# A designed minibinder on a STAS domain: residue changes across the interface

A phenylalanine on a helix was the most distinctive feature of this site: a broad aromatic side chain around which the binder's greasy residues gathered. It belongs to a STAS domain-containing protein from *Phytohabitans houttuyneae*, a family best known from sulfate transporters and bacterial anti-sigma factor antagonists. The binder was a 71-residue minibinder. All structures and outcomes here were computed, not measured: each effect was read by comparing the interface scores that a structure prediction model gave to the designs.

Target sequence: MIFSHQVRKTPDAVQVLLSGEIDLAVKKELHDVLHDVVAASPTVTEVDLREVTFLDCTGIGELVGAYLDARRRGQILIVTRPQAFVREVLDLVNTLTLLTSRPAALVGGDVQTRAPSPCP

Starting design: PESIRKEFKDELKEKLEKRVSSKEQERVEEVFDTLADKFEKLIEKIGNPNYTKYYKRFLESLEDFLLKLVN

Folding the sequences together gives this model.
Amino acid sequence: MIFSHQVRKTPDAVQVLLSGEIDLAVKKELHDVLHDVVAASPTVTEVDLREVTFLDCTGIGELVGAYLDARRRGQILIVTRPQAFVREVLDLVNTLTLLTSRPAALVGGDVQTRAPSPCP
Amino acid sequence: PESIRKEFKDELKEKLEKRVSSKEQERVEEVFDTLADKFEKLIEKIGNPNYTKYYKRFLESLEDFLLKLVN
């Protein structure tokens, strides 16, 4: 399945829908999309993985990097709807909770939380 | 499948010899083996007919990730 992305904007959030297989071949496209959305300063960025069928360490690194960039800006990036295989890959490298958890006390996007380090 | 893992591990070893001590190299290789083993078990559990393709791509990304961590 060929990689693709779609961006949908709402007043309160931006949804980035990713599709297909994510690996080194699409690193630049994925990096640029995620960081362009974060740089546009949305309160919430949702990265929806419902159509993603493969994810490796390259893709995980880009997701974590975008999560940290959003957090540094006082924003929230959350990963949603990983399919079973992708969910297990995120779990085996210890990033599933970090990327899929909504901060418990989000108020206006300025809540500080201490996330665990993305994997060793 | 075992030959694919060996190919990437040998490449990792060669690149690490130029960058880190023997102790650090051994630790990185242990991490490679651990995650490769976990991923193998995952793709076997799912029974995906493309598991050899996915395994190779995962191992390549793992090698790249580990090399970035040591630098």
């Amino acid at each position: 399945m060929i990689f693709s992305h779609q961006v949908r904007k709402t007043p309160d959030a931006v949804q980035v829908l990713l599709s297909g297989e994510i690996d080194l071949a699409v690193k630049k496209e994925l990096h640029d999309v995620l960081h362009d959305v974060v740089a546009a300063s949305p309160t919430v960025t949702e990265v929806d993985l419902r159509e993603v069928t493969f994810l490796d360490c390259t893709g995980i690194g880009e997701l974590v990097g975008a999560y940290l960039d959003a957090r540094r800006r006082g924003q929230i990036l959350i990963v949603t709807r990983p399919q079973a295989f992708v969910r297990e890959v995120l779990d085996l490298v210890n990033t599933l909770t970090l990327l899929t958890s909504r901060p418990a006390a989000l108020v206006g996007g300025d809540v500080q939380t201490r996330a665990p380090s993305p994997c060793p | 499948p075992e030959s694919i893992r060996k190919e990437f591990k040998d490449e990792l070893k060669e690149k690490l010899e130029k960058r880190v001590s023997s102790k650090e190299q051994e630790r990185v290789e242990e991490v490679f083996d651990t995650l490769a083993d976990k991923f193998e078990k995952l793709i076997e559990k799912i029974g995906n007919p493309n598991y050899t393709k996915y395994y190779k791509r995962f191992l390549e990304s793992l090698e790249d990730f580990l090399l970035k961590l040591v630098n």

## The starting interface

The phenylalanine is the target's Phe85. In the starting model, Phe39, Leu42 and Ile43 on the binder's helix 2, and Ile46 in the loop after it, all packed against it; Phe39 also reached the target's Val89 and Leu92. On the binder's helix 3, Lys53, Tyr54 and Arg57 faced the target's acidic Glu21 and Asp23, while Phe58, Ser61 and Leu62 sat around the target's Cys57. This design was the first baseline, to be replaced only by a candidate predicted to be better.

## Across helices 2 and 3

Glycine in place of Phe39, alanine in place of Arg57, histidine in place of Phe58 and leucine in place of Phe65, together, versus the baseline: a large advantage to the baseline in predicted binding. Phe39 had covered the target's Phe85, Val89 and Leu92, Arg57 had paired with Glu21 and Asp23, and Phe58 had packed on Asp56 and Cys57. The model gave no trustworthy placement for the replacements. Losing both bulk and charge probably hurt, but the shares cannot be separated.

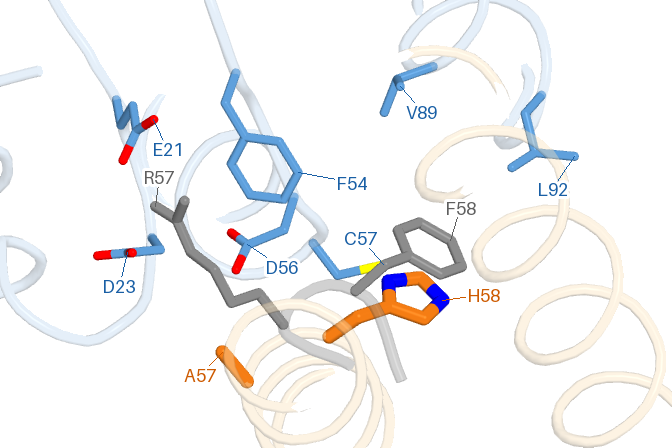
Close-up of alanine in place of Arg57 and histidine in place of Phe58, near the target's Glu21, Asp23, Phe54 and Cys57, with the old side chains gray, the new ones orange and the target blue. The close-ups each come from a single predicted structure, whose polar contacts are dashed; the text goes by what most predictions agree on, which may be fewer bonds.

Applied to the baseline, arginine in place of Lys38, leucine in place of Lys53, lysine in place of Arg57 and lysine in place of Phe58 strongly disfavored binding, by prediction. Lys38 had made only slight contact with the target's Leu92, whereas Lys53 had formed a salt bridge with Glu21. The new pose was too uncertain to read. A charged lysine is a poor substitute for an aromatic ring beside Cys57, which may have contributed.

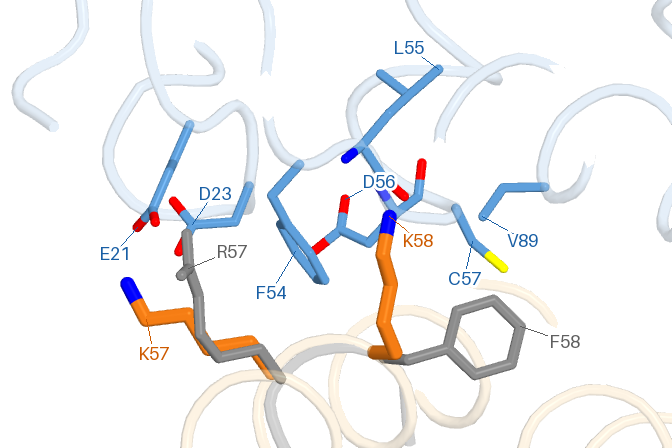
Close-up of lysine in place of both Arg57 and Phe58, laid onto the earlier design's pose, near the target's Glu21, Asp23, Asp56 and Cys57.

It seemed that asparagine in place of Phe39, when placed in the baseline, was highly unfavorable to predicted binding. This change stood alone, so the loss belonged to it. Phe39 had packed on the target's Phe85, Val89 and Leu92; asparagine is smaller and polar, and presumably could not replace that greasy contact. Its own position was not reliably modelled.

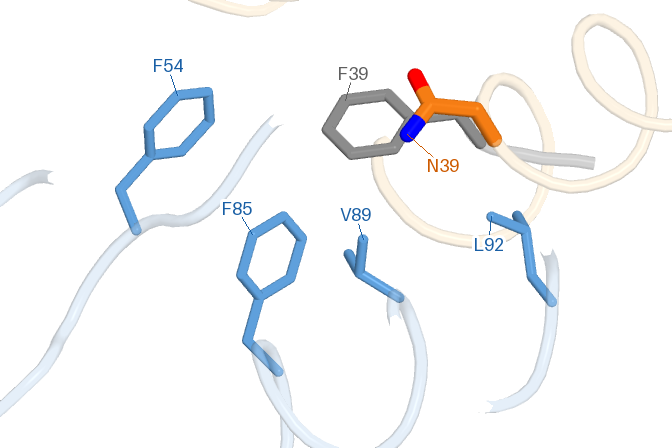
Close-up of asparagine in place of Phe39, near the target's Phe85, Val89 and Leu92.

## The loop and the Cys57 region

Entry for valine in place of Ile46, arginine in place of Lys53, histidine in place of Leu62 and alanine in place of Lys68; relative to the baseline, predicted binding deteriorated. Val46 and Arg53 lost the steady contacts their predecessors had made with the target's Phe85 and Glu21. His62 still packed on Cys57 and added Cys119, and Ala68 removed a positive charge that had sat near the target's Lys27. Elsewhere, Tyr51 and Tyr54 gained contact with Phe85 and Phe58 with Val89, while Phe39 lost Val89, Ile43 lost Phe85 and Ser61 lost its packing on Cys57. The interface had shifted, and no single change could be blamed.

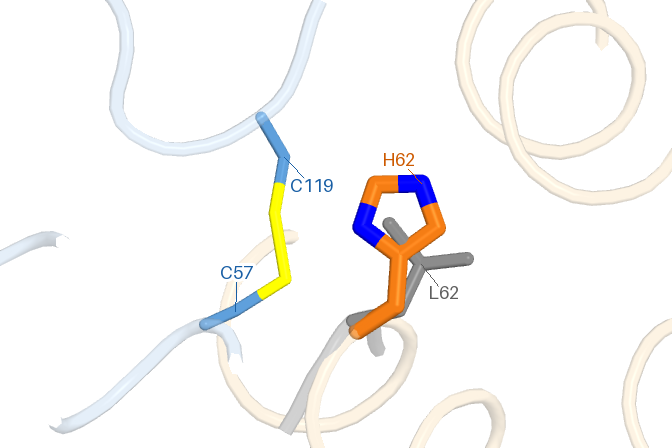
Close-up of histidine in place of Leu62, near the target's Cys57 and Cys119.

Honestly, the candidate with threonine in place of Lys45 and isoleucine in place of Phe58 looked like a large step backward in predicted binding. Lys45 had only grazed the target's Glu88, while Phe58 had packed on Asp56 and Cys57. Isoleucine is greasy but lacks the flat ring, which may matter here, although the paired change leaves that open. No dependable pose emerged.

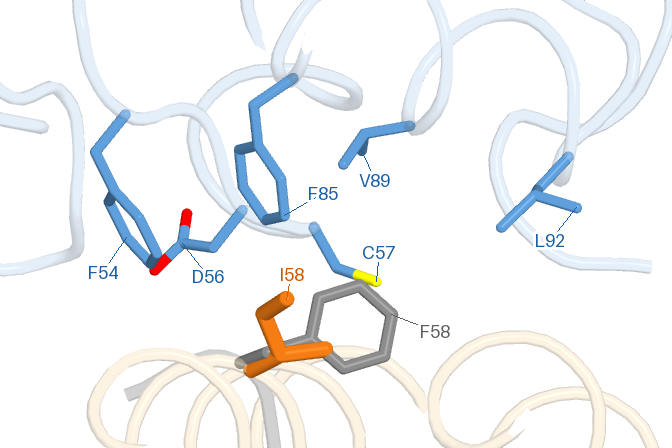
Close-up of isoleucine in place of Phe58, near the target's Asp56, Cys57, Val89 and Leu92.

Methionine in place of Lys38 with isoleucine in place of Tyr54, versus the baseline: again a large predicted advantage to the baseline. Lys38 had touched the target's Leu92 only lightly. Tyr54 had hydrogen-bonded to Glu21 and packed on Phe54; isoleucine's side chain cannot form that hydrogen bond, a plausible part of the loss. The model was unsure where the new side chains lay.

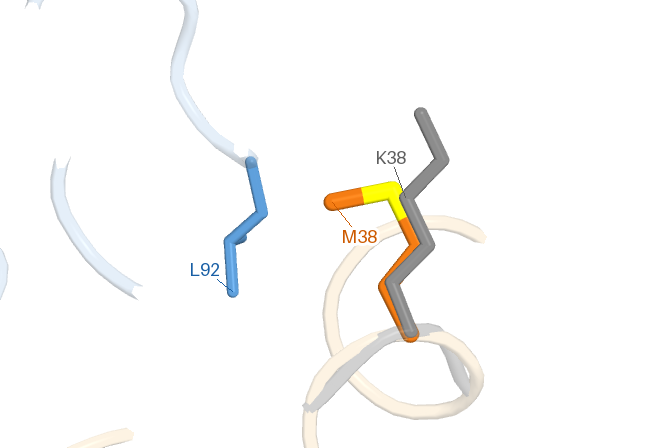
Close-up of methionine in place of Lys38, laid onto the earlier design's pose, near the target's Leu92.

Applied to the baseline, alanine in place of Ile43 and tyrosine in place of Leu62 disfavored predicted binding. Ala43 no longer held the target's Phe85, probably because it is so small. Tyr62 kept Cys57 and extended to Cys119 and Pro120. Tyr54 gained Phe85 and Phe58 gained Val89, but Phe39 lost Val89, Leu42 lost Phe85 and Ser61 lost its packing on Cys57. Extra reach at position 62 did not offset the rest.

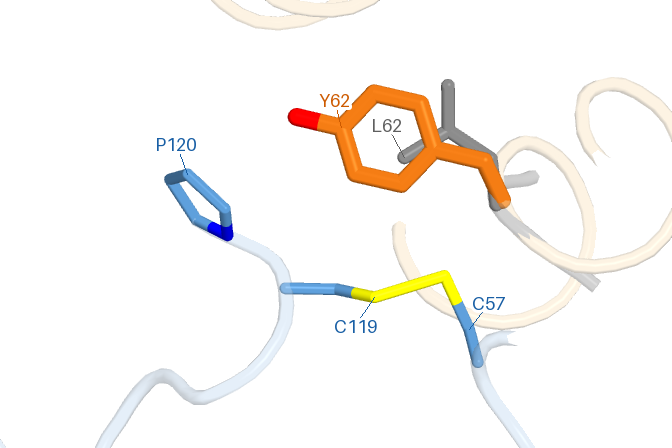
Close-up of tyrosine in place of Leu62, near the target's Cys57, Cys119 and Pro120.

It seemed that arginine in place of Leu62, when placed in the baseline, was highly unfavorable to predicted binding. Here position 62 was tested alone. Leu62 had packed on the target's Cys57, and a long charged side chain is likely ill suited to that greasy contact. Where Arg62 went could not be read with confidence.

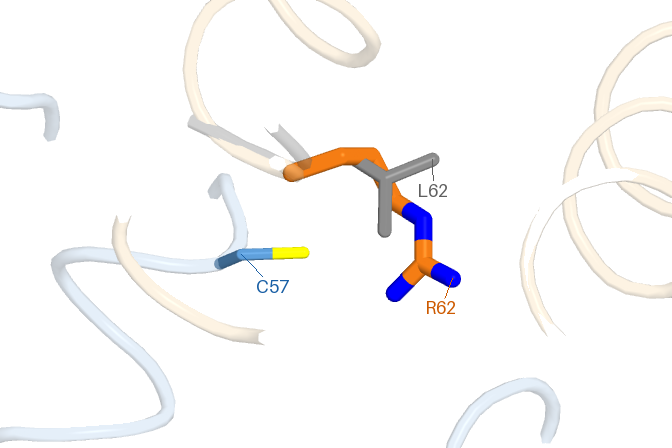
Close-up of arginine in place of Leu62, near the target's Cys57.

## Phe85 and the acidic edge

Entry for glutamine in place of Leu42; relative to the baseline, predicted binding deteriorated sharply. Leu42 had packed on the target's Phe85, Glu88 and Val89. Glutamine is polar, so it probably gave up the greasy contact with Phe85 and Val89. As a single change it carried the whole loss, though its pose was unclear.

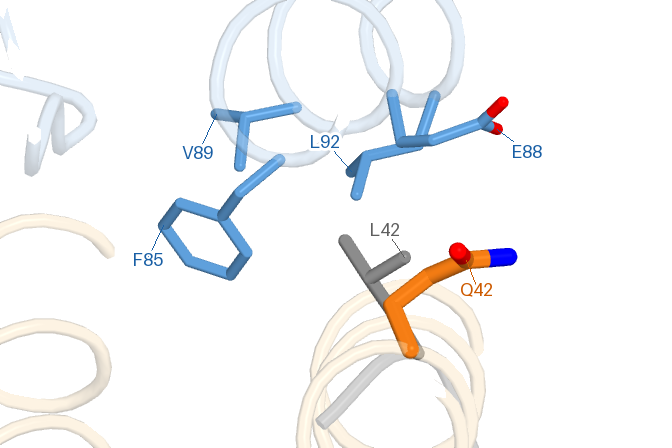
Close-up of glutamine in place of Leu42, near the target's Phe85, Glu88 and Val89.

Honestly, the candidate with tryptophan in place of Arg57, tyrosine in place of Phe58, arginine in place of Ser61 and tyrosine in place of Phe65 looked like a large step backward in predicted binding. Arg57 had made salt bridges with the target's Glu21 and Asp23; tryptophan has no charge to do so. Ser61 had packed on Asp56 and Cys57 and hydrogen-bonded through its side chain to the backbone of Cys57, a small-residue role that bulky arginine may not fill. With four changes and no credible pose, blame stayed shared.

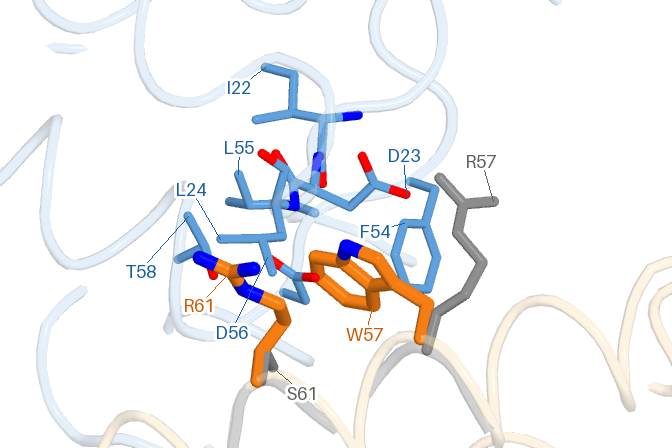
Close-up of tryptophan in place of Arg57 and arginine in place of Ser61, laid onto the earlier design's pose, near the target's Asp23, Phe54, Asp56 and Thr58.

Tyrosine in place of Lys53, versus the baseline: a tie in predicted binding. Lys53 had formed a salt bridge with the target's Glu21, and Tyr53, being uncharged, made no steady contact. The inference is that this salt bridge contributed little on its own. The baseline was kept.

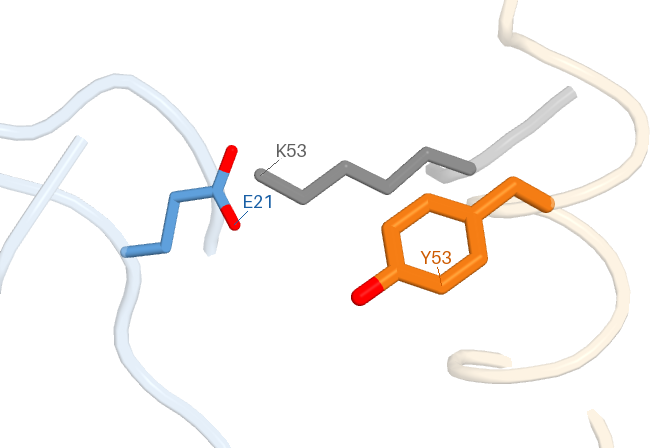
Close-up of tyrosine in place of Lys53, near the target's Glu21.

Applied to the baseline, lysine in place of Leu62 strongly disfavored binding, by prediction. Like arginine at this position, it exchanged a greasy side chain on the target's Cys57 for a charged one, the likeliest reason for the loss. The new contacts could not be determined.

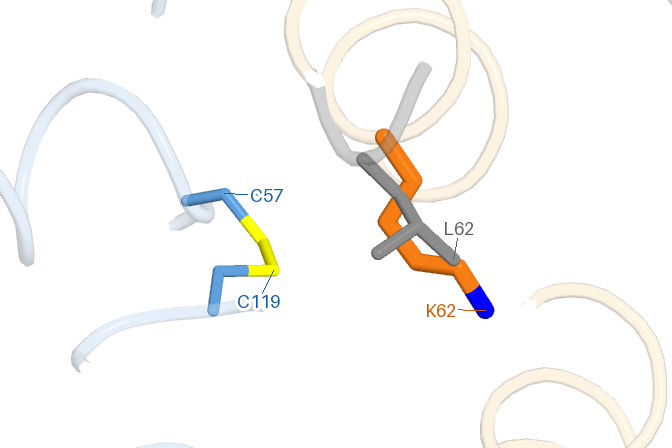
Close-up of lysine in place of Leu62, near the target's Cys57 and Cys119.

It seemed that tyrosine in place of Phe39, leucine in place of Tyr54, glutamate in place of Arg57 and leucine in place of Phe58, when placed in the baseline, were together highly unfavorable to predicted binding. Glutamate put a negative charge where Arg57 had paired with the target's Glu21 and Asp23, so repulsion probably played a part. The other three changes altered contacts with Phe85, Phe54 and Cys57, and their effects could not be isolated from an unreliable pose.

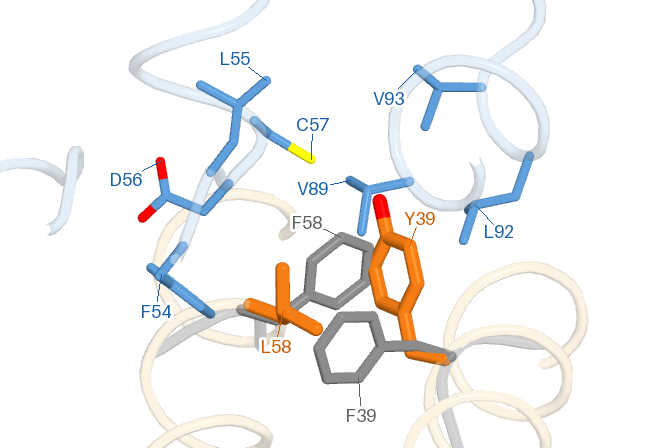
Close-up of tyrosine in place of Phe39 and leucine in place of Phe58, laid onto the earlier design's pose, near the target's Cys57, Val89, Leu92 and Val93.

Entry for lysine in place of Arg57; relative to the baseline, predicted binding improved. Lys57 kept the salt bridge with the target's Asp23 and the packing on Phe54, but gave up contact with Glu21. Its positive charge still suited the acidic edge; why fewer contacts should score better, the contacts did not explain. Lys57 was carried forward into a new baseline.

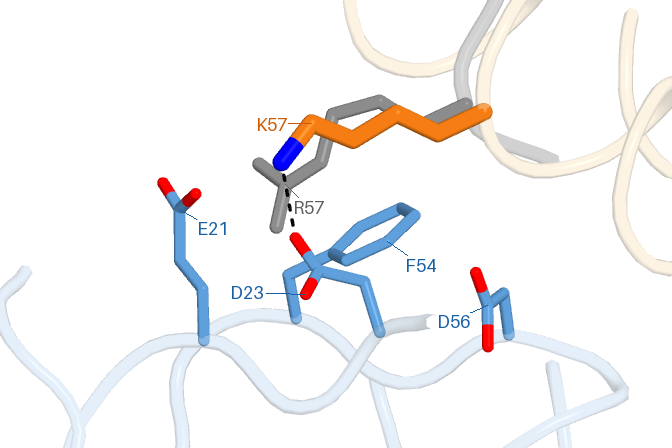
Close-up of lysine in place of Arg57, near the target's Glu21, Asp23 and Phe54.

## From Glu21 to the Leu92 edge

Honestly, the candidate with glutamate in place of Asp10, aspartate in place of Thr52, arginine in place of Lys53 and methionine in place of Phe65 looked like an improvement in predicted binding. Positions 10 and 52 made no steady target contact before or after. Arg53 preserved the salt bridge with the target's Glu21, as its like charge would allow. Met65 packed on Cys57, where Phe65 had packed on Pro118 and Cys119, and Tyr54 gained Phe85. The credit could not be divided, and all four changes joined the baseline.

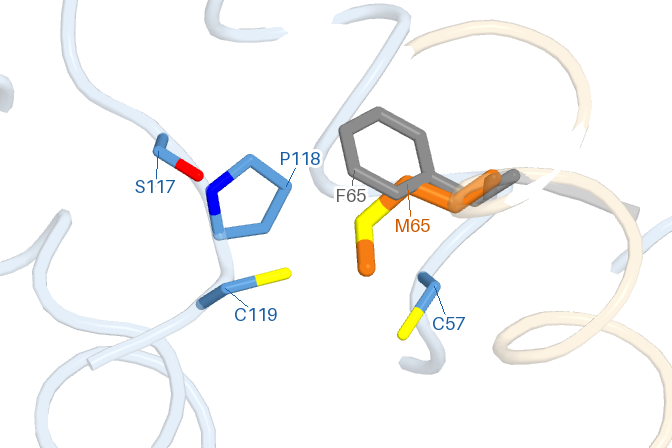
Close-up of methionine in place of Phe65, near the target's Cys57, Pro118 and Cys119.

Lysine in place of Leu35 with lysine in place of Ile46, versus the baseline: a predicted advantage to the candidate. Lys35 still packed on the target's Leu92 and added a side-chain hydrogen bond to its backbone, which leucine could not make; this may have helped. Lys46 dropped Ile46's contact with Phe85, while Tyr51 gained one. Phe58 gained Val93 but lost Asp56, and Leu42 lost Val89. Both lysines entered the baseline, without separate credit.

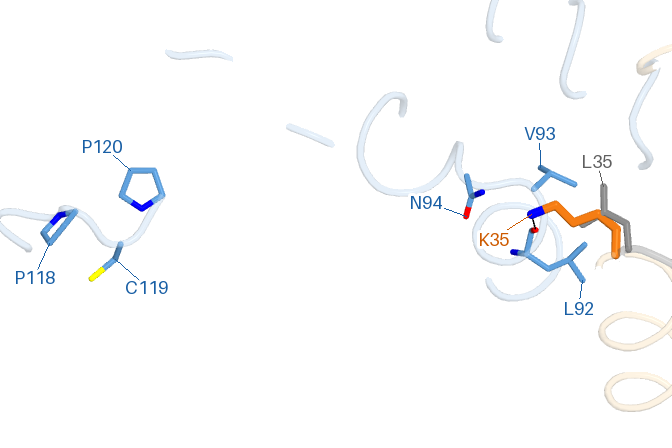
Close-up of lysine in place of Leu35, near the target's Leu92, Val93 and Asn94.

Applied to the baseline, proline in place of Lys38 and phenylalanine in place of Leu42 strongly disfavored binding, by prediction. Lys38 had packed on the target's Leu92, and Leu42 on Phe85 and Glu88. Proline commonly disrupts helices, and position 38 lies within helix 2, so it is a reasonable suspect; the larger Phe42 could also have contributed. No firm pose was available.

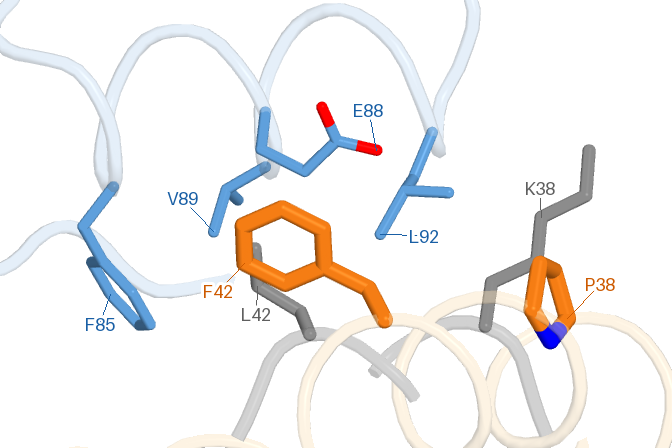
Close-up of proline in place of Lys38 and phenylalanine in place of Leu42, near the target's Phe85, Glu88 and Leu92.

It seemed that valine in place of Glu17 and lysine in place of Glu26, when placed in the baseline, were inconsequential for predicted binding. Neither position steadily touched the target before or after, which fits the tie. Phe58 regained Asp56 and Tyr51 lost Phe85. The baseline stayed as it was.

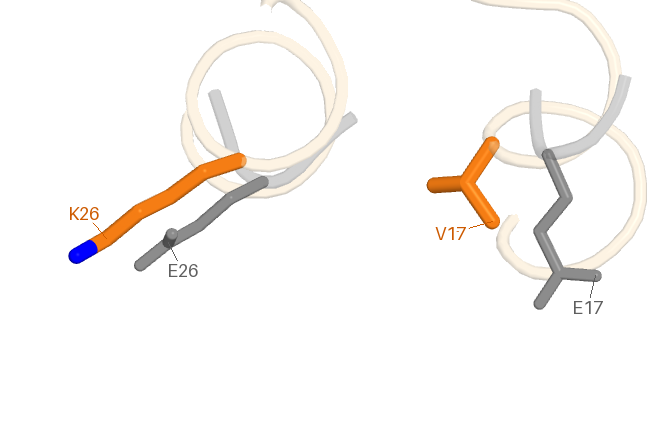
Close-up of valine in place of Glu17 and lysine in place of Glu26, with the old binder laid onto the new pose and no target residue close enough to be drawn.

The overall best was therefore the baseline carrying Glu10, Lys35, Lys46, Asp52, Arg53, Lys57 and Met65. Its predicted binding was far better than the starting design's, and its interface was modelled with confidence.

Final design: PESIRKEFKEELKEKLEKRVSSKEQERVEEVFDTKADKFEKLIEKKGNPNYDRYYKKFLESLEDMLLKLVN

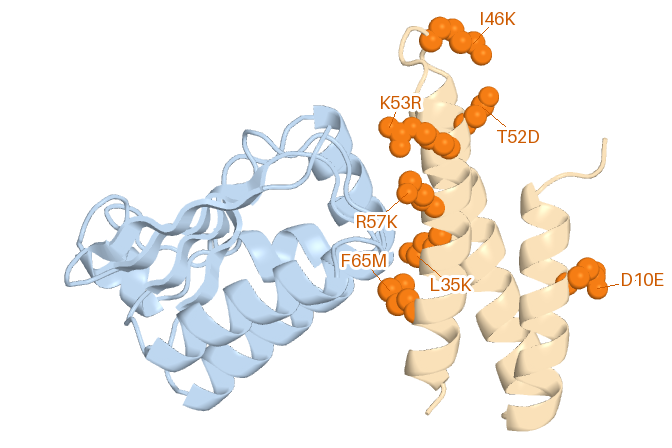
The whole final complex, with the target pale blue, the binder pale orange and the side chains that differ from the start shown as orange spheres.

## What this target wants from a binder

The predictions favored a greasy core on helix 2. Phe39 and Leu42 should stay large and nonpolar against the target's Phe85 and its neighbors, since a single polar replacement at either was costly. Ile43 probably belongs to the same core, though it was only tested alongside another change. Leu62 should stay greasy against Cys57: lysine or arginine alone was strongly disfavored.

At the acidic edge, position 57 favored a positive charge, with lysine predicted better than arginine. Position 53 was more tolerant, as tyrosine alone cost nothing. Every candidate that replaced Phe58 did far worse, as did both that replaced Tyr54, so keeping these aromatics is prudent, although neither was tested alone. Ser61 is likewise best left small and able to hydrogen-bond, with the same caution.

Lysine at positions 35 and 46 was favored as a pair, the former against Leu92. What to avoid is clearer: polar or charged side chains in the greasy core, negative charge facing Glu21 and Asp23, and proline within helix 2. The last two rest on combined changes and general chemistry. Whether any of these designs truly binds remains unknown.